# Side-chain changes in a minibinder against a molybdopterin synthase sulfur carrier subunit

Target sequence: MAEKNIQVRYFAMMGEKRGCQTENLKTAVHTPEELFNELRERHGFKFTTHVVKVAINDRFEDWHTPLKEGDTVAFLPPFSGG

Starting binder sequence: PSPFEEVAEVLARVVRRDARRQGLNFSDAQLLEAARVVLREFEELGLVNPEKMARHLDPGSDAFSIMSRVAIRWLQRQ

Modelled complex:
């Protein structure tokens, strides 16, 4: 399977790396769900896809939307603002 | 103004700041419209709670940063 370059944006509630908001990586996964599971295993997130929204190139997308070369993927946990 | 409108006004100011950093200039009306649209969508998706946000406004929060980025993209597509 061909690897692709993906930029991932994290928000503080998603991981333990407080100083790292963006990660660039090469991956062979096809969907945001596969990507999220890979990153959850790597970073130890406690959230599931049920409570997280995914955005690809700043548009909300389905968890099964095919990823393509150069996509920016953001995982957005619920924010209450306070 | 309602809690929603208070948050939307703050968001519009954050959008202006962030847009200017990208060399983009929008009118006050455009900024407020985008802020309302994006805030409504985030509220409907359960991502934010404007009433709670209005009680403890934090324009530097991740929520405002994300909504601002989305608002700028929305404005560029208009």

The target was the molybdopterin synthase sulfur carrier subunit from a PVC group bacterium. The site combined nonpolar target residues on strands (F11, A55, L76) and loops (F60, P77, P78, F79) with the charged R9, K53, D58 and R59.

The binder was a helical protein of 78 residues that initially had no reliably modelled position on the target. Each step was compared with the parent sequence, meaning the best design up to that point. All structures and outcomes here are computed predictions, and none was tested at the bench.

## Step 1: V48Y

Tyrosine replaced the binder's loop residue V48, whose contacts could not be assigned in the starting design. The variant came out behind in the prediction and was dropped. It also lacked a dependable placement, so the contacts offered no explanation.

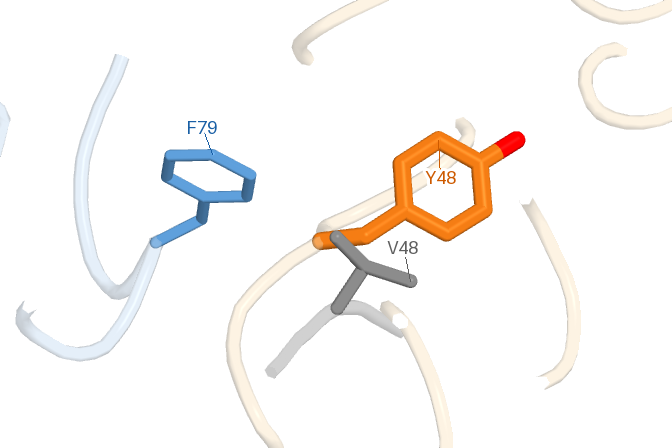
V48Y near target F79, with the old side chain in gray, the new one in orange and the target in blue. In every panel, a dashed line is a polar contact in that particular model; the text goes by what most predictions agree on, which may be fewer bonds.

## Step 2: V70I

V70 in the binder's helix 4, likewise without assignable contacts, became isoleucine. This was predicted to strengthen binding greatly, and the variant became the parent sequence. The binder now took up a defined position, with I70 resting against target D58 and F60. The added carbon probably filled space beside the aromatic ring that valine could not reach.

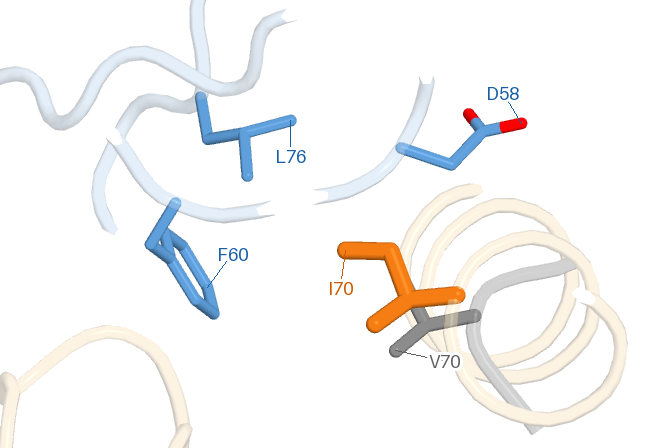
V70I with target D58, F60 and L76.

## Step 3: R73Y

The binder's R73, which lay against target D58 from helix 4, was changed to tyrosine. The change was computed to be strongly unfavorable and was not kept. The binder could no longer be placed with confidence. A flexible, positive side chain plausibly suited the acidic target residue better than a rigid, neutral ring.

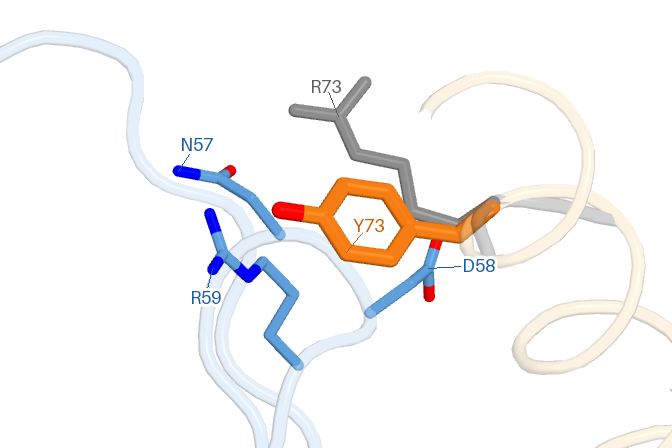
R73Y laid onto the earlier design's pose, beside target N57, D58 and R59.

## Step 4: V48S

Serine was substituted for V48, which in the parent sequence touched target F79. The prediction put this variant far behind, and valine stayed. No reliable arrangement of the complex remained. A small polar residue may have deprived the binder's loop of nonpolar bulk that helped shape it.

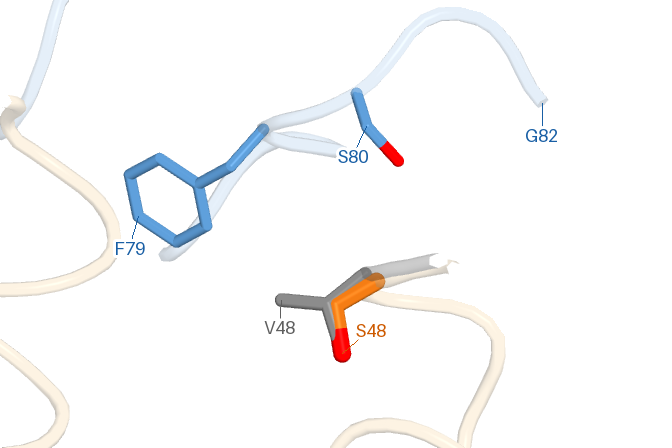
V48S alongside target F79, S80 and G82.

## Step 5: L45F

L45 in the binder's helix 2 sat against target K53 and F60 and was changed to phenylalanine. The result was expected to be a much weaker binder and was set aside. Its position on the target became uncertain. Although two aromatic rings can pack well together, the space beside target F60 may have been poorly shaped for a second one.

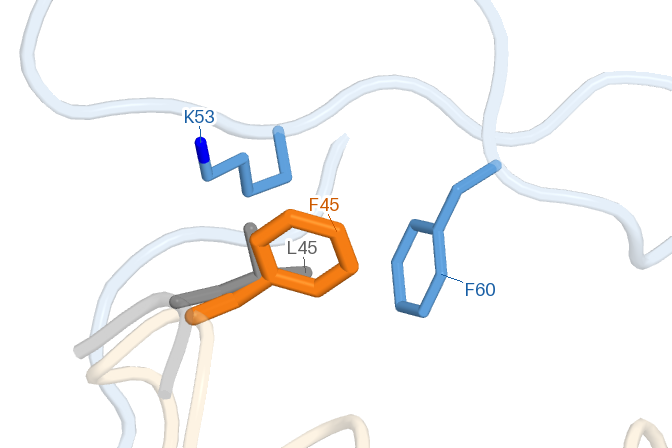
L45F with target K53 and F60.

## Step 6: R69H

Histidine replaced R69 in the binder's helix 4, where arginine contacted target D58 and the similarly charged target R9. This was predicted to weaken binding sharply, so arginine was retained. The modelled complex was too uncertain to give new contacts. Histidine is shorter and mostly neutral, and it probably complemented target D58 less well.

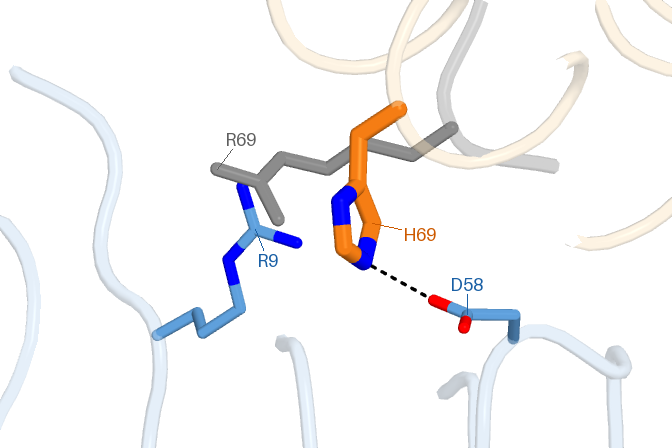
R69H near target R9 and D58.

## Step 7: E41A

The binder's E41, packed against target F60 from helix 2, was shortened to alanine. The variant came out behind in the prediction and was not carried forward. A41 only grazed the ring, suggesting that glutamate's carbon chain had supplied useful packing. The binder's R69 gained a salt bridge to target D58, but this evidently did not make up the difference.

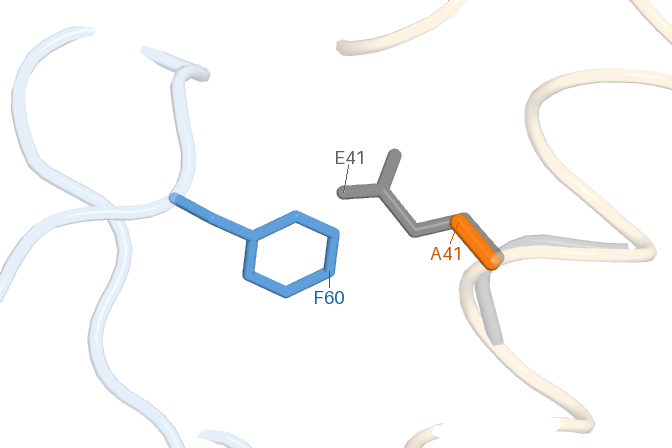
E41A beside target F60.

## Step 8: R69Q

Glutamine took the place of the binder's R69, the arginine lying against target R9 and D58. The computed effect was strongly unfavorable, and the parent sequence stood. Q69 made only a glancing contact with target R9 and no longer reached target D58. Any relief of repulsion between the arginines was apparently outweighed by the loss of reach or charge.

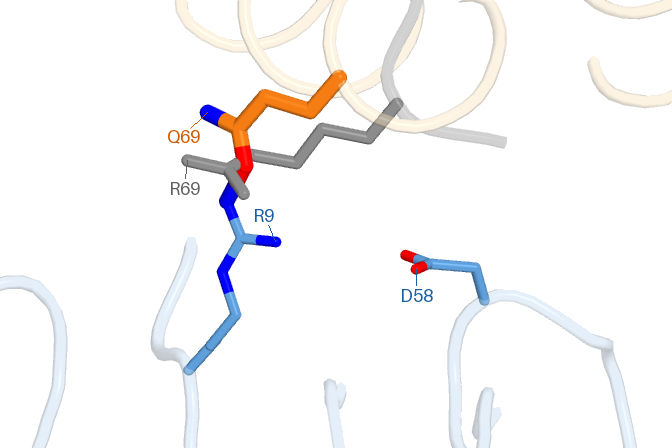
R69Q with target R9 and D58.

## Step 9: D62F

D62 in the binder's helix 4, in contact with target F11, G19 and F79, became phenylalanine. The variant fell far behind in the prediction and was discarded. It had no well-defined placement. Despite the aromatic neighbors, this position may have had too little room for a ring, or may have depended on aspartate's polarity.

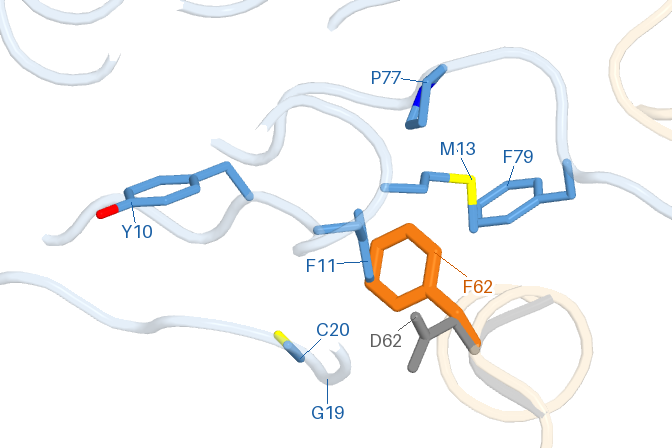
D62F laid onto the earlier design's pose, among target residues including F11, G19 and F79.

## Step 10: R13P

R13 in the binder's helix 1, which had no persistent contact with the target, was changed to proline. The change was computed to be favorable and joined V70I in the parent sequence. P13 made no lasting contact either, while the binder's R69 gained a salt bridge to target D58. Proline often bends or interrupts a helix, so an indirect adjustment of the fold was possible, but local contacts did not explain the gain.

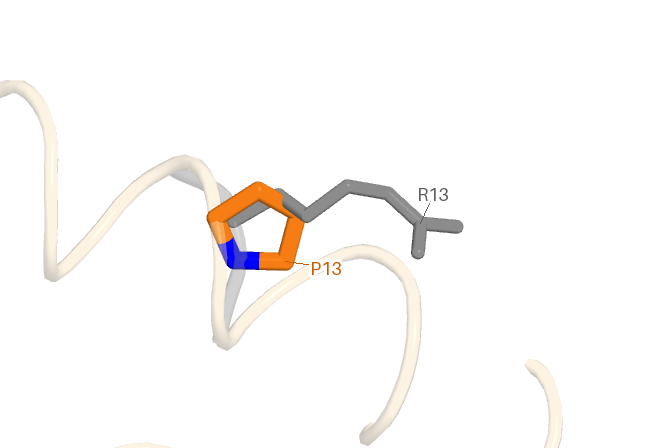
R13P, with no target residue close enough to be drawn.

## Step 11: I70Y

Tyrosine replaced the binder's I70, which rested on target D58 and F60. Binding was predicted to weaken greatly, and isoleucine stayed. Y70 kept both contacts and added target A55, but the binder's D62 lost contact with target F11 and its I66 with target L76. The larger ring probably shifted the helix, gaining a neighbor at the expense of the overall fit.

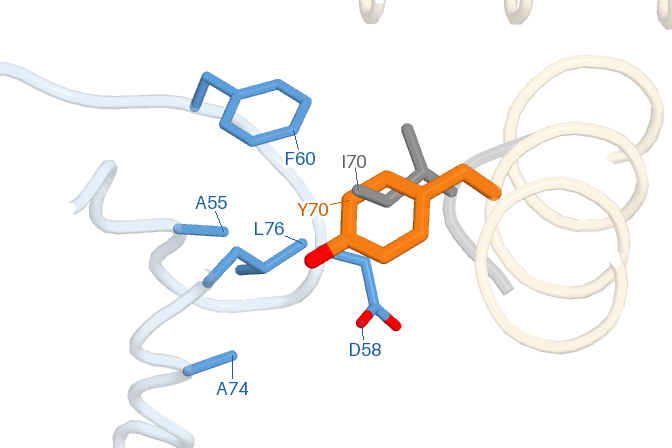
I70Y among target A55, D58, F60, A74 and L76.

## Step 12: I70V

The binder's I70, still against target D58 and F60, was returned to valine. This variant was expected to be a far weaker binder and was not kept. V70 touched target D58 but no longer F60, and the binder's R73 lost its contact with target D58. Together with the tyrosine result, this suggested a narrow size requirement: enough to reach target F60 without displacing the helix.

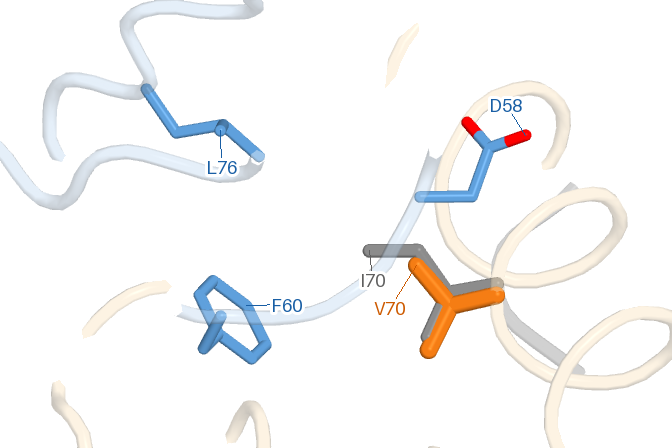
I70V with target D58, F60 and L76.

## Step 13: R69Q

Glutamine was tried at binder position 69 in the parent sequence carrying P13, where arginine formed a salt bridge with target D58 close to target R9. The prediction placed the variant far behind, and R69 remained. Q69 formed a hydrogen bond to target R9, which was apparently a poor exchange for a long, positive side chain next to the aspartate.

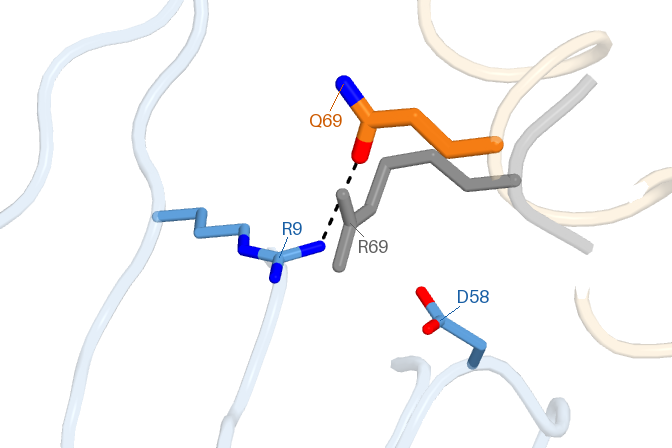
R69Q beside target R9 and D58.

## Step 14: D62F

The binder's D62, now touching target F11 and F79, was changed to phenylalanine with P13 present. The change was computed to be highly unfavorable and was dropped. As in step 9, the binder lost its defined position, suggesting that the difficulty with the ring did not depend on binder position 13.

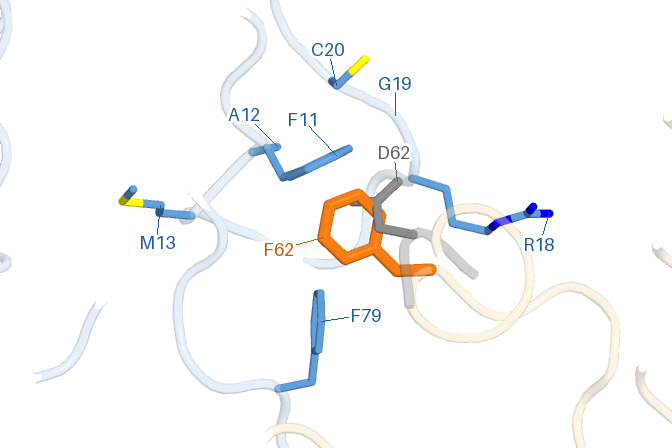
D62F among target residues including F11, M13, G19 and F79.

## Step 15: D62M

Methionine was substituted for the same binder aspartate, D62, beside target F11 and F79. This was predicted to weaken binding by a large margin, so aspartate was kept. M62 contacted both rings, but the salt bridge from binder R69 to target D58 disappeared. With both a flexible and a rigid nonpolar residue disfavored, aspartate's short length or its charge seemed to matter.

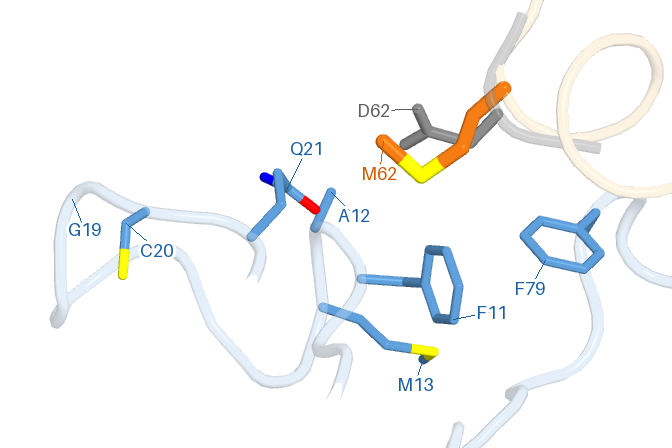
D62M among target residues including F11, G19, C20 and F79.

## Step 16: L45K

The binder's L45, lying against target K53 and F60, became lysine. The variant came out ahead in the prediction, and L45K entered the parent sequence alongside R13P and V70I. K45 touched the same target residues. Its flexible carbon chain may have preserved the packing while its amino group turned toward solvent, away from the positive target K53. The contacts alone did not account for the improvement.

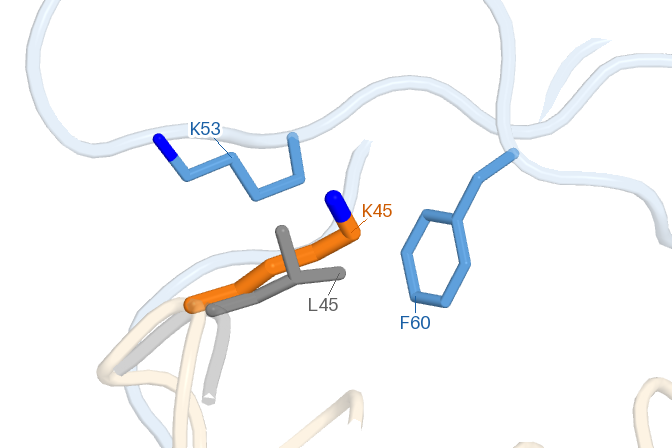
L45K with target K53 and F60.

## Step 17: I66A

I66 in the binder's helix 4, which contacted target L76 and F79, was trimmed to alanine. Predicted binding was about unchanged, and isoleucine was retained. A66 touched target F11 and F79. The binder's F42 lost contact with target L76, and its R69 lost both packing and salt bridge with target D58. The interface may have settled into a comparable fit, which implied that this salt bridge was not indispensable.

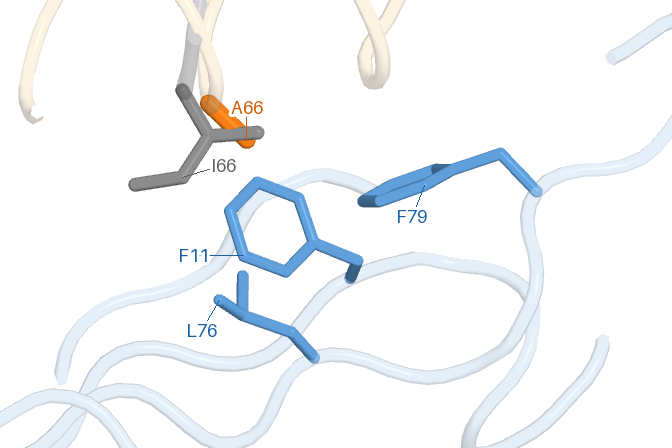
I66A near target F11, L76 and F79.

## Step 18: M53L

Leucine replaced M53 in the binder's helix 3, a residue that only brushed target G81. The change was computed to be roughly neutral and was not adopted. L53 had no consistent target contact, so the position probably contributed little directly to the interface.

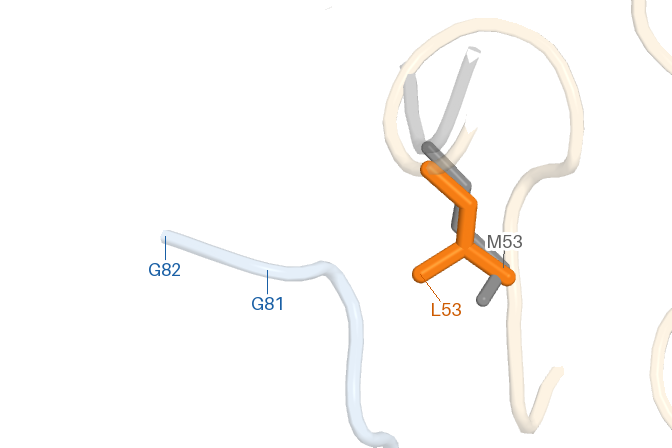
M53L near target G81 and G82.

## Step 19: V48L

The binder's loop residue V48, against target F79, was changed to leucine. The variant came out about level in the prediction, and valine stayed. L48 made no sustained contact with the target. Given the serine and tyrosine results, a moderately sized aliphatic residue may have mattered more here than the contact with target F79 itself.

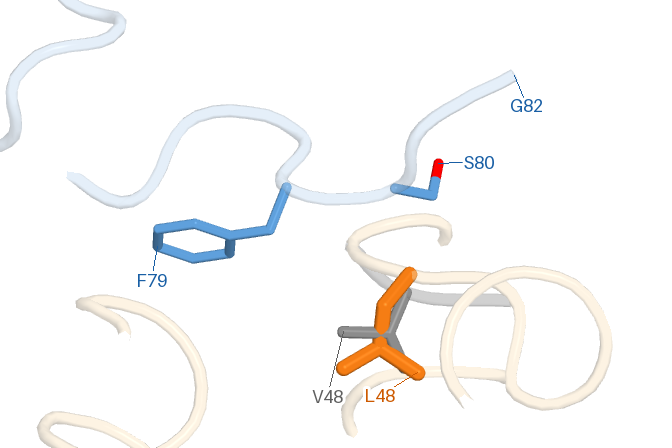
V48L alongside target F79, S80 and G82.

## The design with R13P/L45K/V70I

The best design overall carried R13P/L45K/V70I. It came out far ahead of the starting design in the prediction, and its interface was modelled with confidence.

Final binder sequence: PSPFEEVAEVLAPVVRRDARRQGLNFSDAQLLEAARVVLREFEEKGLVNPEKMARHLDPGSDAFSIMSRIAIRWLQRQ

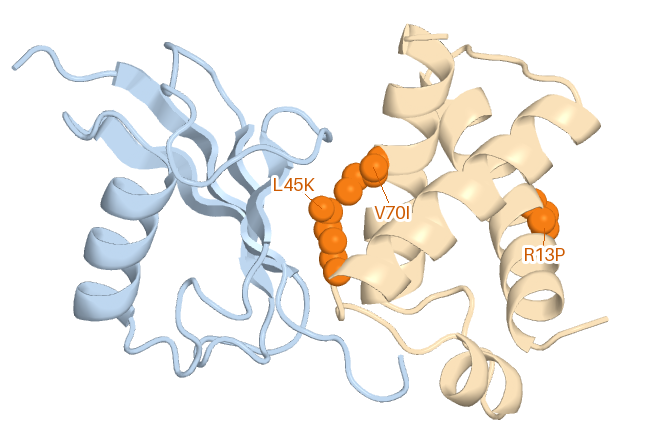
The whole final complex, with the target in pale blue, the binder in pale orange and the side chains changed by R13P/L45K/V70I as orange spheres.

## What this target wants from a binder

The predictions favored closely fitted, nonaromatic packing around target F60 at binder positions 70 and 45. Position 70 called for isoleucine, with valine apparently too small and tyrosine too large. Position 45 preferred lysine to leucine and fared poorly with phenylalanine, while position 41 preferred glutamate to alanine. The binder's F42 and L47 also covered target F60 and L76, and L47 made a backbone hydrogen bond to target F79, though neither was varied.

Beside target D58, the predictions favored long, positive side chains, namely the binder's R69 and R73, even with target R9 nearby. Histidine or glutamine at 69 and tyrosine at 73 were strongly disfavored. The R69 salt bridge alone was an unreliable guide, since it appeared in a variant that fell behind and vanished in one that stayed level.

Near target F11 and F79, the predictions favored aspartate at binder position 62 over phenylalanine or methionine, and valine or leucine at 48 over serine. Binder positions 66 and 53 tolerated alanine and leucine respectively, and proline at 13 helped for reasons that remained unclear. The most consistent thing to avoid was added aromatic bulk: every ring introduced, at binder positions 45, 48, 62, 69, 70 and 73, was predicted to weaken binding.